A nanobody against the HPr family phosphocarrier protein of Labrys

The surface this nanobody covers on the HPr family phosphocarrier protein of Labrys is largely helical. Alanines and leucines form a nonpolar patch, with acidic and basic side chains around its edge. Every structure and binding change described here is a model's prediction rather than a laboratory observation.

Target sequence: MLDMDRTLTGKALLTNTIGLHARPSVKLTQLAKRFQSTIRLALEESGPWIDAKSPVKVMRARAPKGSMLYFNVSGPDDEAALAAILALIEDKFGEE

Starting nanobody: EVQLQASGGGLVQPGGSLRLSCAASGITLSKYATSWYRQAPGKQREVVATIFARGRTYYQDSVEGRFTISRDMAKNTVYLQMNSLKPEDTAVYFCNAMTTRDDFGEYWGQGTQVTVSS

A model of the two together, with the target as the first chain:
């Protein structure tokens, strides 16, 4: 992608008890799908990057509590998308 | 009716300070992530600072250490204290409240102009 250098970046610490298990992963992917922007997620700042709109790939990451999640967002609604993703994680996926 | 009323903008010299206020009605801000955004002419709107529903804060790298977001729950108001202002901070500032608990939802306030002129 020639425009990856024009992406928004963000990070959030997973503090919910079960981390990125099935239900948090579904909530994350359902929220991400509301936005037109491309949203990518990694467990390391350097990658590998996964599609945050793919429930299978997000669930497969199985990031535990204490993991730092890194996000790259590109698109017309990039600020709203990043803000929403960070807010979901900061609110512990609305579960606790 | 939900309303976010942003105020506190103005003209200030470099190195100066301003305090922005965002008073909310129709929602309880403690249940929302509340952000200050800014938009300079010809640029996309960008997030400046956020206070999340549980109280943690986030700052854009360019303002960290200079700006402080806070809230007064009794007044249902979020503040942005802006210190050491620079010409590149010149923009219209907007407050935004959002939630992801039931479904994604957000509200925007009207903008308040901040001008930092040497």
């Amino acid at each position: 992608m020639l425009d990856m250098d024009r992406t928004l970046t963000g990070k959030a610490l997973l503090t919910n008890t079960i981390g990125l298990h099935a239900r948090p992963s579904v909530k994350l992917t359902q929220l991400a799908k509301r936005f037109q922007s491309t949203i990518r997620l990694a467990l390391e700042e350097s990658g590998p990057w996964i599609d945050a709109k793919s429930p299978v790939k997000v669930m497969r990451a199985r990031a535990p509590k204490g993991s730092m999640l890194y996000f790259n967002v590109s698109g017309p609604d990039d600020e709203a998308a990043l803000a929403a993703i960070l807010a979901l994680i900061e609110d512990k996926f609305g579960e606790e | 009716e939900v309303q976010l009323q942003a105020s506190g903008g103005g003209l200030v010299q470099p190195g100066g300070s301003l305090r922005l206020s965002c008073a909310a009605s129709g929602i309880t801000l403690s249940k929302y992530a509340t952000s200050w955004y800014r938009q300079a002419p010809g640029k996309q709107r960008e997030v400046v600072a956020t206070i999340f529903a549980r109280g943690r804060t986030y700052y854009q790298d360019s303002v960290e250490g200079r700006f402080t977001i806070s809230r007064d729950m009794a007044k249902n108001t979020v503040y942005l204290q802006m210190n050491s202002l620079k010409p590149e901070d010149t923009a219209v500032y907007f407050c935004n409240a959002m939630t992801t608990r039931d479904d994604f939802g957000e509200y925007w306030g009207q903008g308040t102009q901040v001008t930092v002129s040497s």

Residues are numbered sequentially along each chain, not by an antibody scheme. At the start, the binder's CDR2 lays F52 across target L86, A87 and E90, while its R54 and R56 form salt bridges with D91 and E90, respectively. From CDR3, M98, T100 and F104 cover the patch around target L31, F35, A83, A84, A87 and L88. Binder R101 pairs with target D91, and binder D103 with target R34. Each variant makes one edit to the binder and is compared with the working design, the best so far.

The T100V variant is predicted to perform better than the starting design. Threonine at this CDR3 position touches target L31 and L88. Valine keeps both and adds A84 and A87. The two side chains have nearly the same shape, but valine has a methyl in place of the hydroxyl, which probably suits such nonpolar neighbours. This variant becomes the working design.

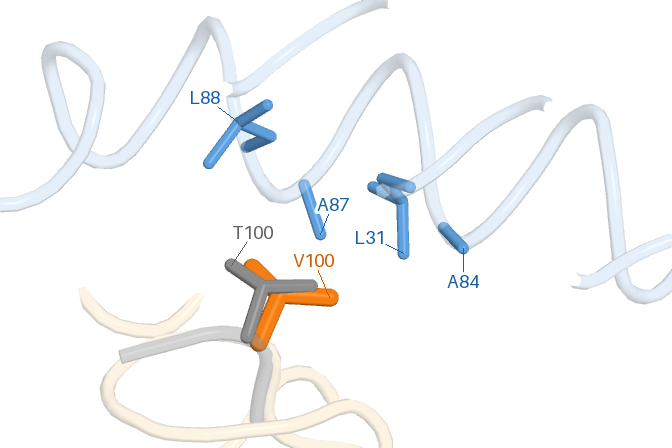
T100V beside target L31, A84, A87 and L88, with the old side chain in gray, the new one in orange and target residues in blue. Only one of the repeated predictions is pictured each time, with dashes for its possible hydrogen bonds; the text follows the consensus of the predictions, so the two can differ.

With Y58Q, the binder is expected to hold the target more avidly. The CDR2 tyrosine has no lasting contact with the target, whereas glutamine just grazes K11 and L86. Such light contact explains little, though a slimmer, flexible polar side chain may fit this edge more easily. The edit is kept.

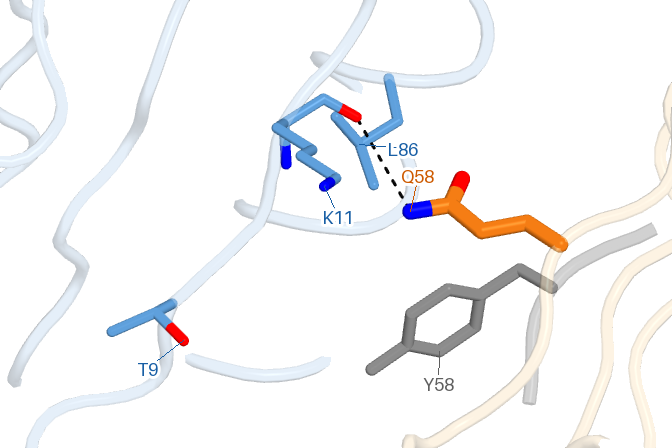
Y58Q with target T9, K11 and L86.

In the F52V variant, the computed association is far weaker than in the working design. Phenylalanine spans target L86, A87 and E90, but with valine the model cannot place the binder reliably. A short, branched side chain presumably cannot cover the same stretch of helix, and F52 stays.

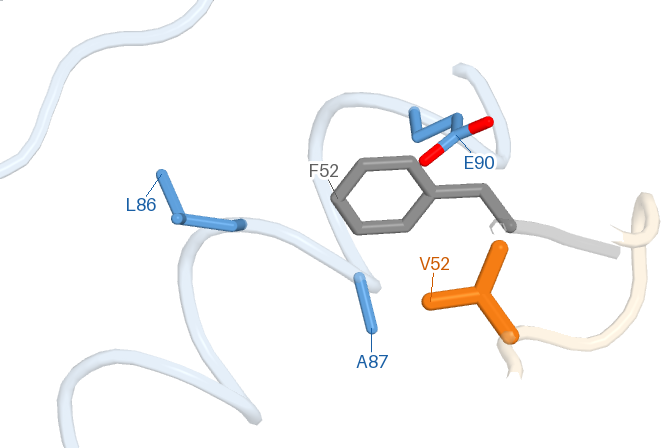
F52V with target L86, A87 and E90.

The F52D edit severely compromises predicted affinity and is dropped. Again no dependable arrangement of the complex emerges. Aspartate would remove the ring from target L86 and A87 and bring a negative charge near E90, both plausible penalties.

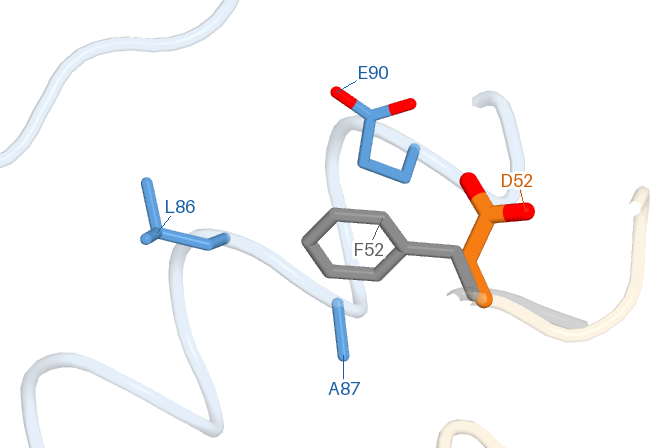
F52D with target L86, A87 and E90, the variant laid onto the earlier design's pose.

For F52H, the model expects binding to fall steeply. Histidine still rests against target A87 and E90 but loses L86. A flat ring alone appears insufficient when it is smaller and more polar, so phenylalanine remains.

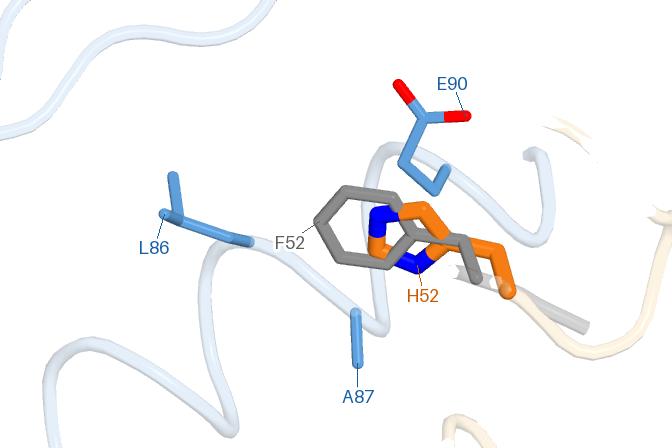
F52H with target L86, A87 and E90.

Given M98W, the model expects greatly diminished binding, and the edit is discarded. Methionine in CDR3 lies against target A83 and A84, while the tryptophan variant has no trustworthy placement. Alanines let the binder approach the helix closely, probably leaving too little room for a rigid double ring.

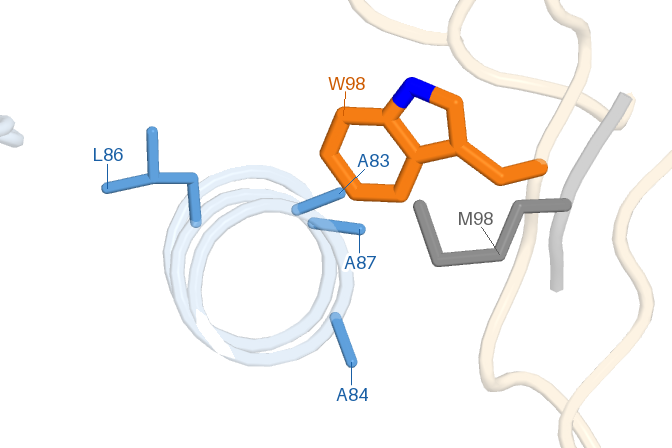
M98W with target A83, A84, L86 and A87.

The F52I variant is predicted to perform far worse than the working design and is set aside. The contacts with target L86, A87 and E90 give way to an uncertain complex. Isoleucine is strongly hydrophobic, which suggests that the breadth and shape of phenylalanine matter as well as its nonpolar character.

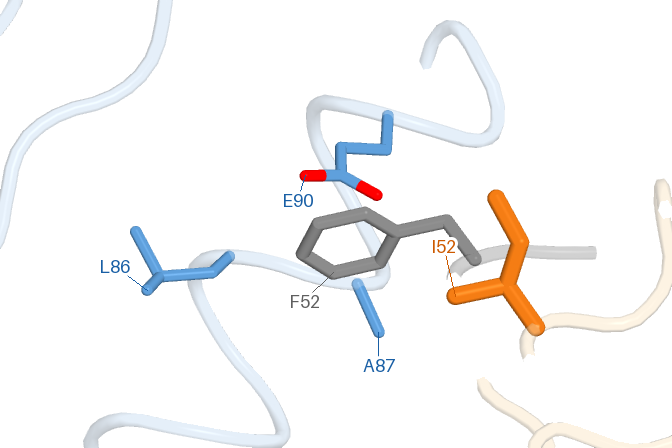
F52I with target L86, A87 and E90.

With R56S, the model suggests the binder may well grip the target more tightly. Arginine in CDR2 leans on target E90 and forms a salt bridge with it, whereas serine offers that residue a hydrogen bond. An exposed salt bridge can be worth little once the costs of shedding water and fixing a long side chain are paid, so the compact donor may be more economical. S56 joins the working design.

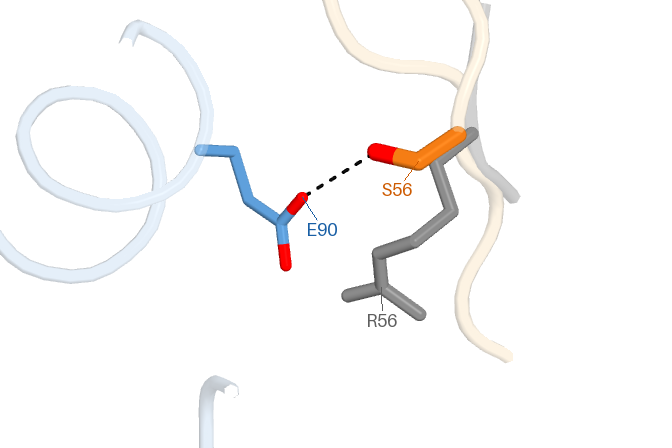
R56S with target E90.

In the A33M variant, modelled binding is much weaker. The CDR1 alanine only brushes target A87. Methionine presses against A83 and A87, but elsewhere the salt bridge between binder D103 and target R34 disappears. The added bulk may shift the fit enough to cost more than it gains, and A33 is retained.

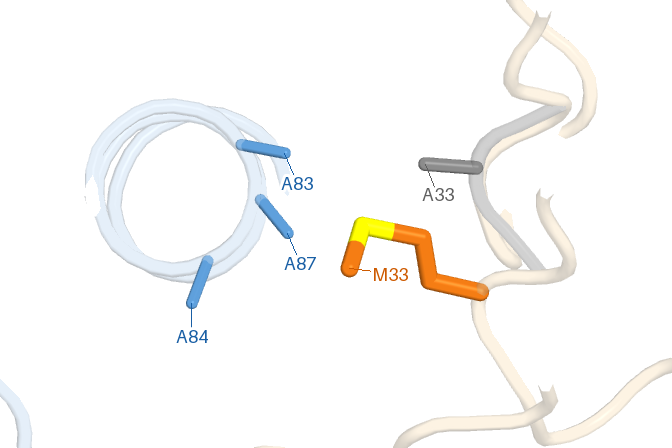
A33M with target A83, A84 and A87.

The F52K edit sharply reduces predicted affinity. Lysine trades the ring's contacts for a salt bridge with target E90, and binder R54 loses its hold on D91. Framework residues also meet the target in new ways: Q44 hydrogen-bonds to the G75 backbone, V47 touches E79, and E46 comes near the like charge of E79. The binder seems to have shifted, with the new charge pair a poor substitute for the ring. The edit is rejected.

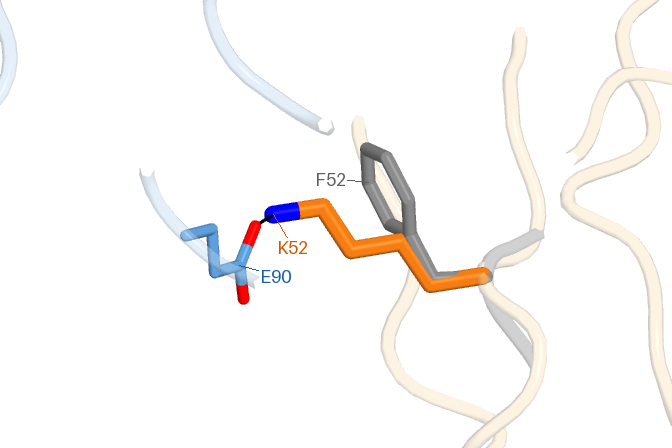
F52K with target E90, the old binder laid onto the new pose.

For Q58Y, which restores the original residue, the model expects a large drop in binding. In the working design, now carrying S56, glutamine hydrogen-bonds to the backbone of target K11, a strand residue. Tyrosine makes no persistent contact. Losing that bond is a likely cause, and Q58 stays.

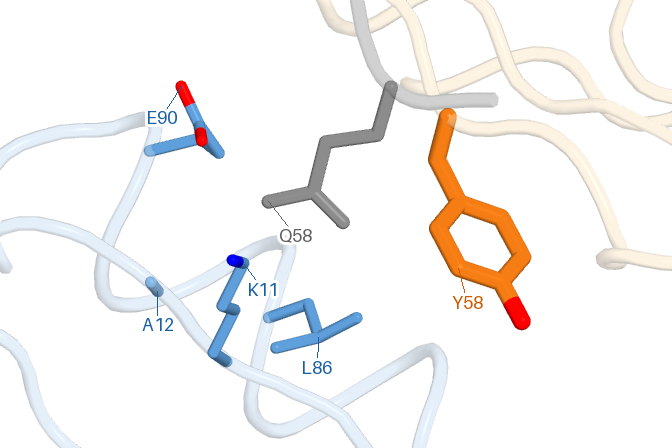
Q58Y with target K11, A12, L86 and E90.

Given R101K, predicted binding is essentially unaltered. The CDR3 arginine lies against target D91 in a salt bridge, while lysine has no stable partner. That particular bridge thus seems dispensable, perhaps because lysine keeps a positive charge near an acidic part of the target. With no gain, the working design keeps arginine.

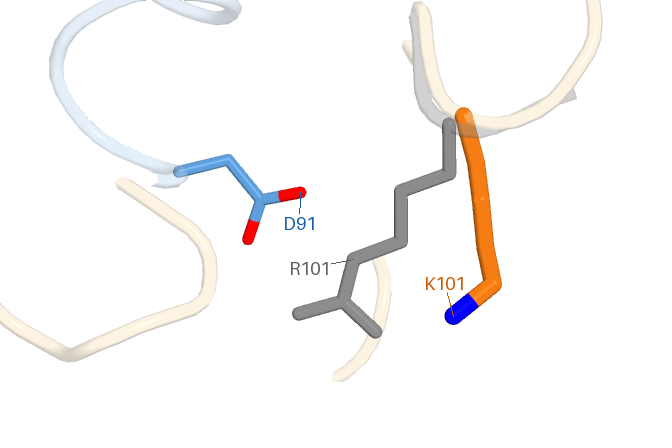
R101K with target D91.

The R101N variant performs worse than the working design in the model and is not adopted. Asparagine replaces the salt bridge with a hydrogen bond to target D91. Since lysine needs no fixed contact to match arginine, the missing charge is a plausible explanation.

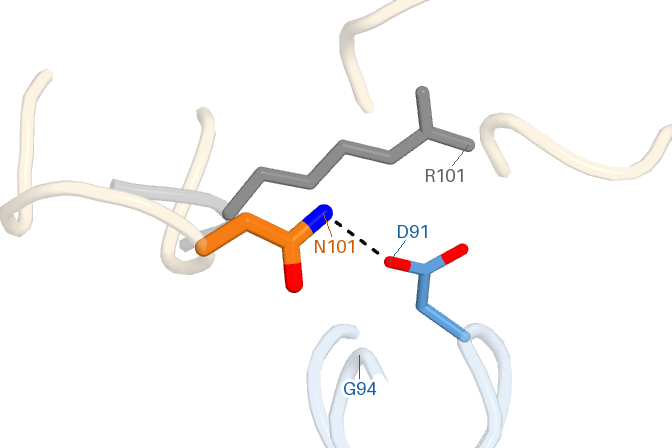
R101N with target D91 and G94.

With Q58V, the binder is expected to bind much less avidly, so glutamine remains. The hydrogen bond to the backbone of target K11 goes, and no steady contact replaces it. Valine and tyrosine fare alike despite their different sizes, pointing to the reach and hydrogen bonding of the glutamine amide.

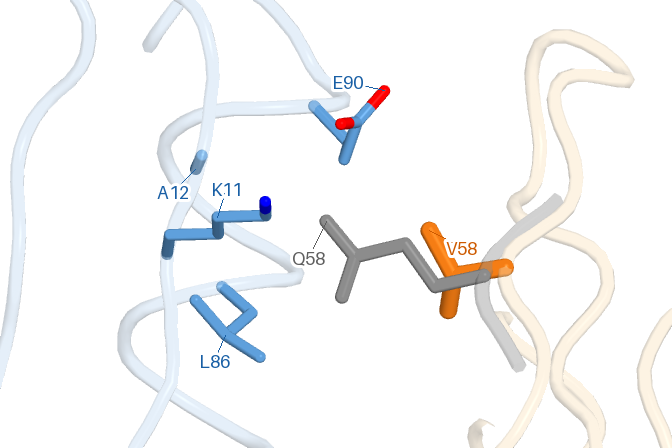
Q58V with target K11, A12, L86 and E90.

In the V100L variant, the predicted interaction is far weaker. Valine nestles among target L31, A84, A87 and L88, but leucine leaves the model unsure where the binder sits. Leucine is longer and branches farther from the backbone, so it probably overfills a site that accepts threonine and valine. V100 is kept.

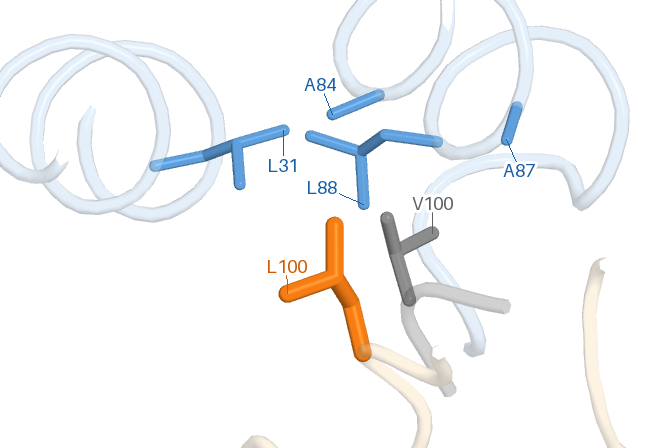
V100L with target L31, A84, A87 and L88.

The R101F edit lowers predicted affinity and is not carried forward. Phenylalanine touches target L88, D91, F93 and G94, a broader footprint than arginine's, but forms no salt bridge. As with asparagine, the new contacts apparently fail to repay the loss of positive charge.

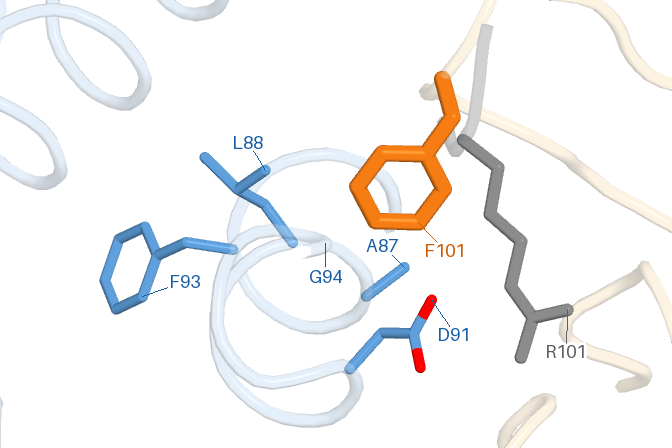
R101F with target A87, L88, D91, F93 and G94.

For M98V, the model expects binding to rise greatly. Methionine at this stage touches target A83, A84 and A87, and valine only A83, so the contacts alone do not explain the gain. A compact, less flexible side chain may let the binder settle more comfortably against the helix, consistent with the poor result for tryptophan. The edit is kept.

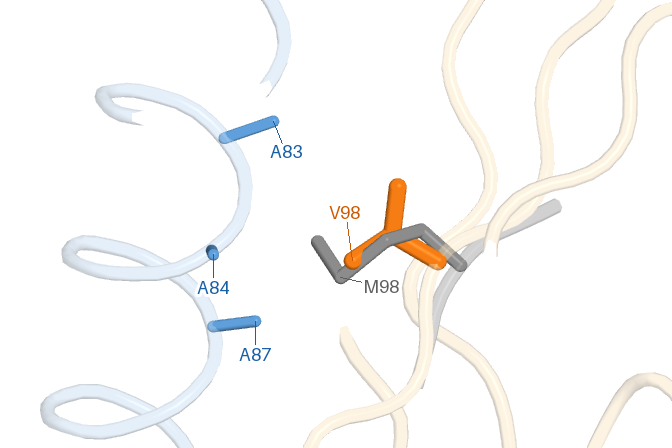
M98V with target A83, A84 and A87.

The best design overall is therefore R56S + Y58Q + M98V + T100V, predicted to bind far better than the starting nanobody. Its confidently modelled interface also involves the framework: binder Y37 rests against target E79, R45 forms a salt bridge with E79, and Q44 touches target R6.

Final nanobody: EVQLQASGGGLVQPGGSLRLSCAASGITLSKYATSWYRQAPGKQREVVATIFARGSTQYQDSVEGRFTISRDMAKNTVYLQMNSLKPEDTAVYFCNAVTVRDDFGEYWGQGTQVTVSS

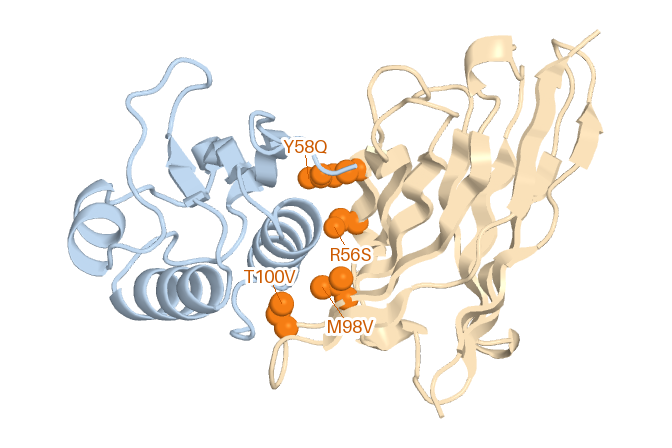
The whole final complex, with the target in pale blue, the binder in pale orange and side chains that differ from the start as orange spheres.

The predictions favor a closely fitted nonpolar centre on this target. Binder position 52 does best with phenylalanine across target L86, A87 and E90, and none of the aliphatic, polar or charged replacements tried comes close. Valine suits position 100, among target L31, A84, A87 and L88, and position 98, against A83. Bulk is the thing to avoid here, whether leucine at 100, tryptophan at 98 or methionine in place of alanine at 33.

Around that centre, the predictions favor serine at binder position 56 to hydrogen-bond with target E90, glutamine at 58 to reach the K11 backbone, and a positive rather than neutral side chain at 101 near D91. The salt bridges from binder R54 to target D91 and from binder D103 to target R34 look worth preserving, although neither binder residue is edited directly. Extra contacts alone are a poor guide, and the favored side chains are those whose size, shape and charge match their neighbours.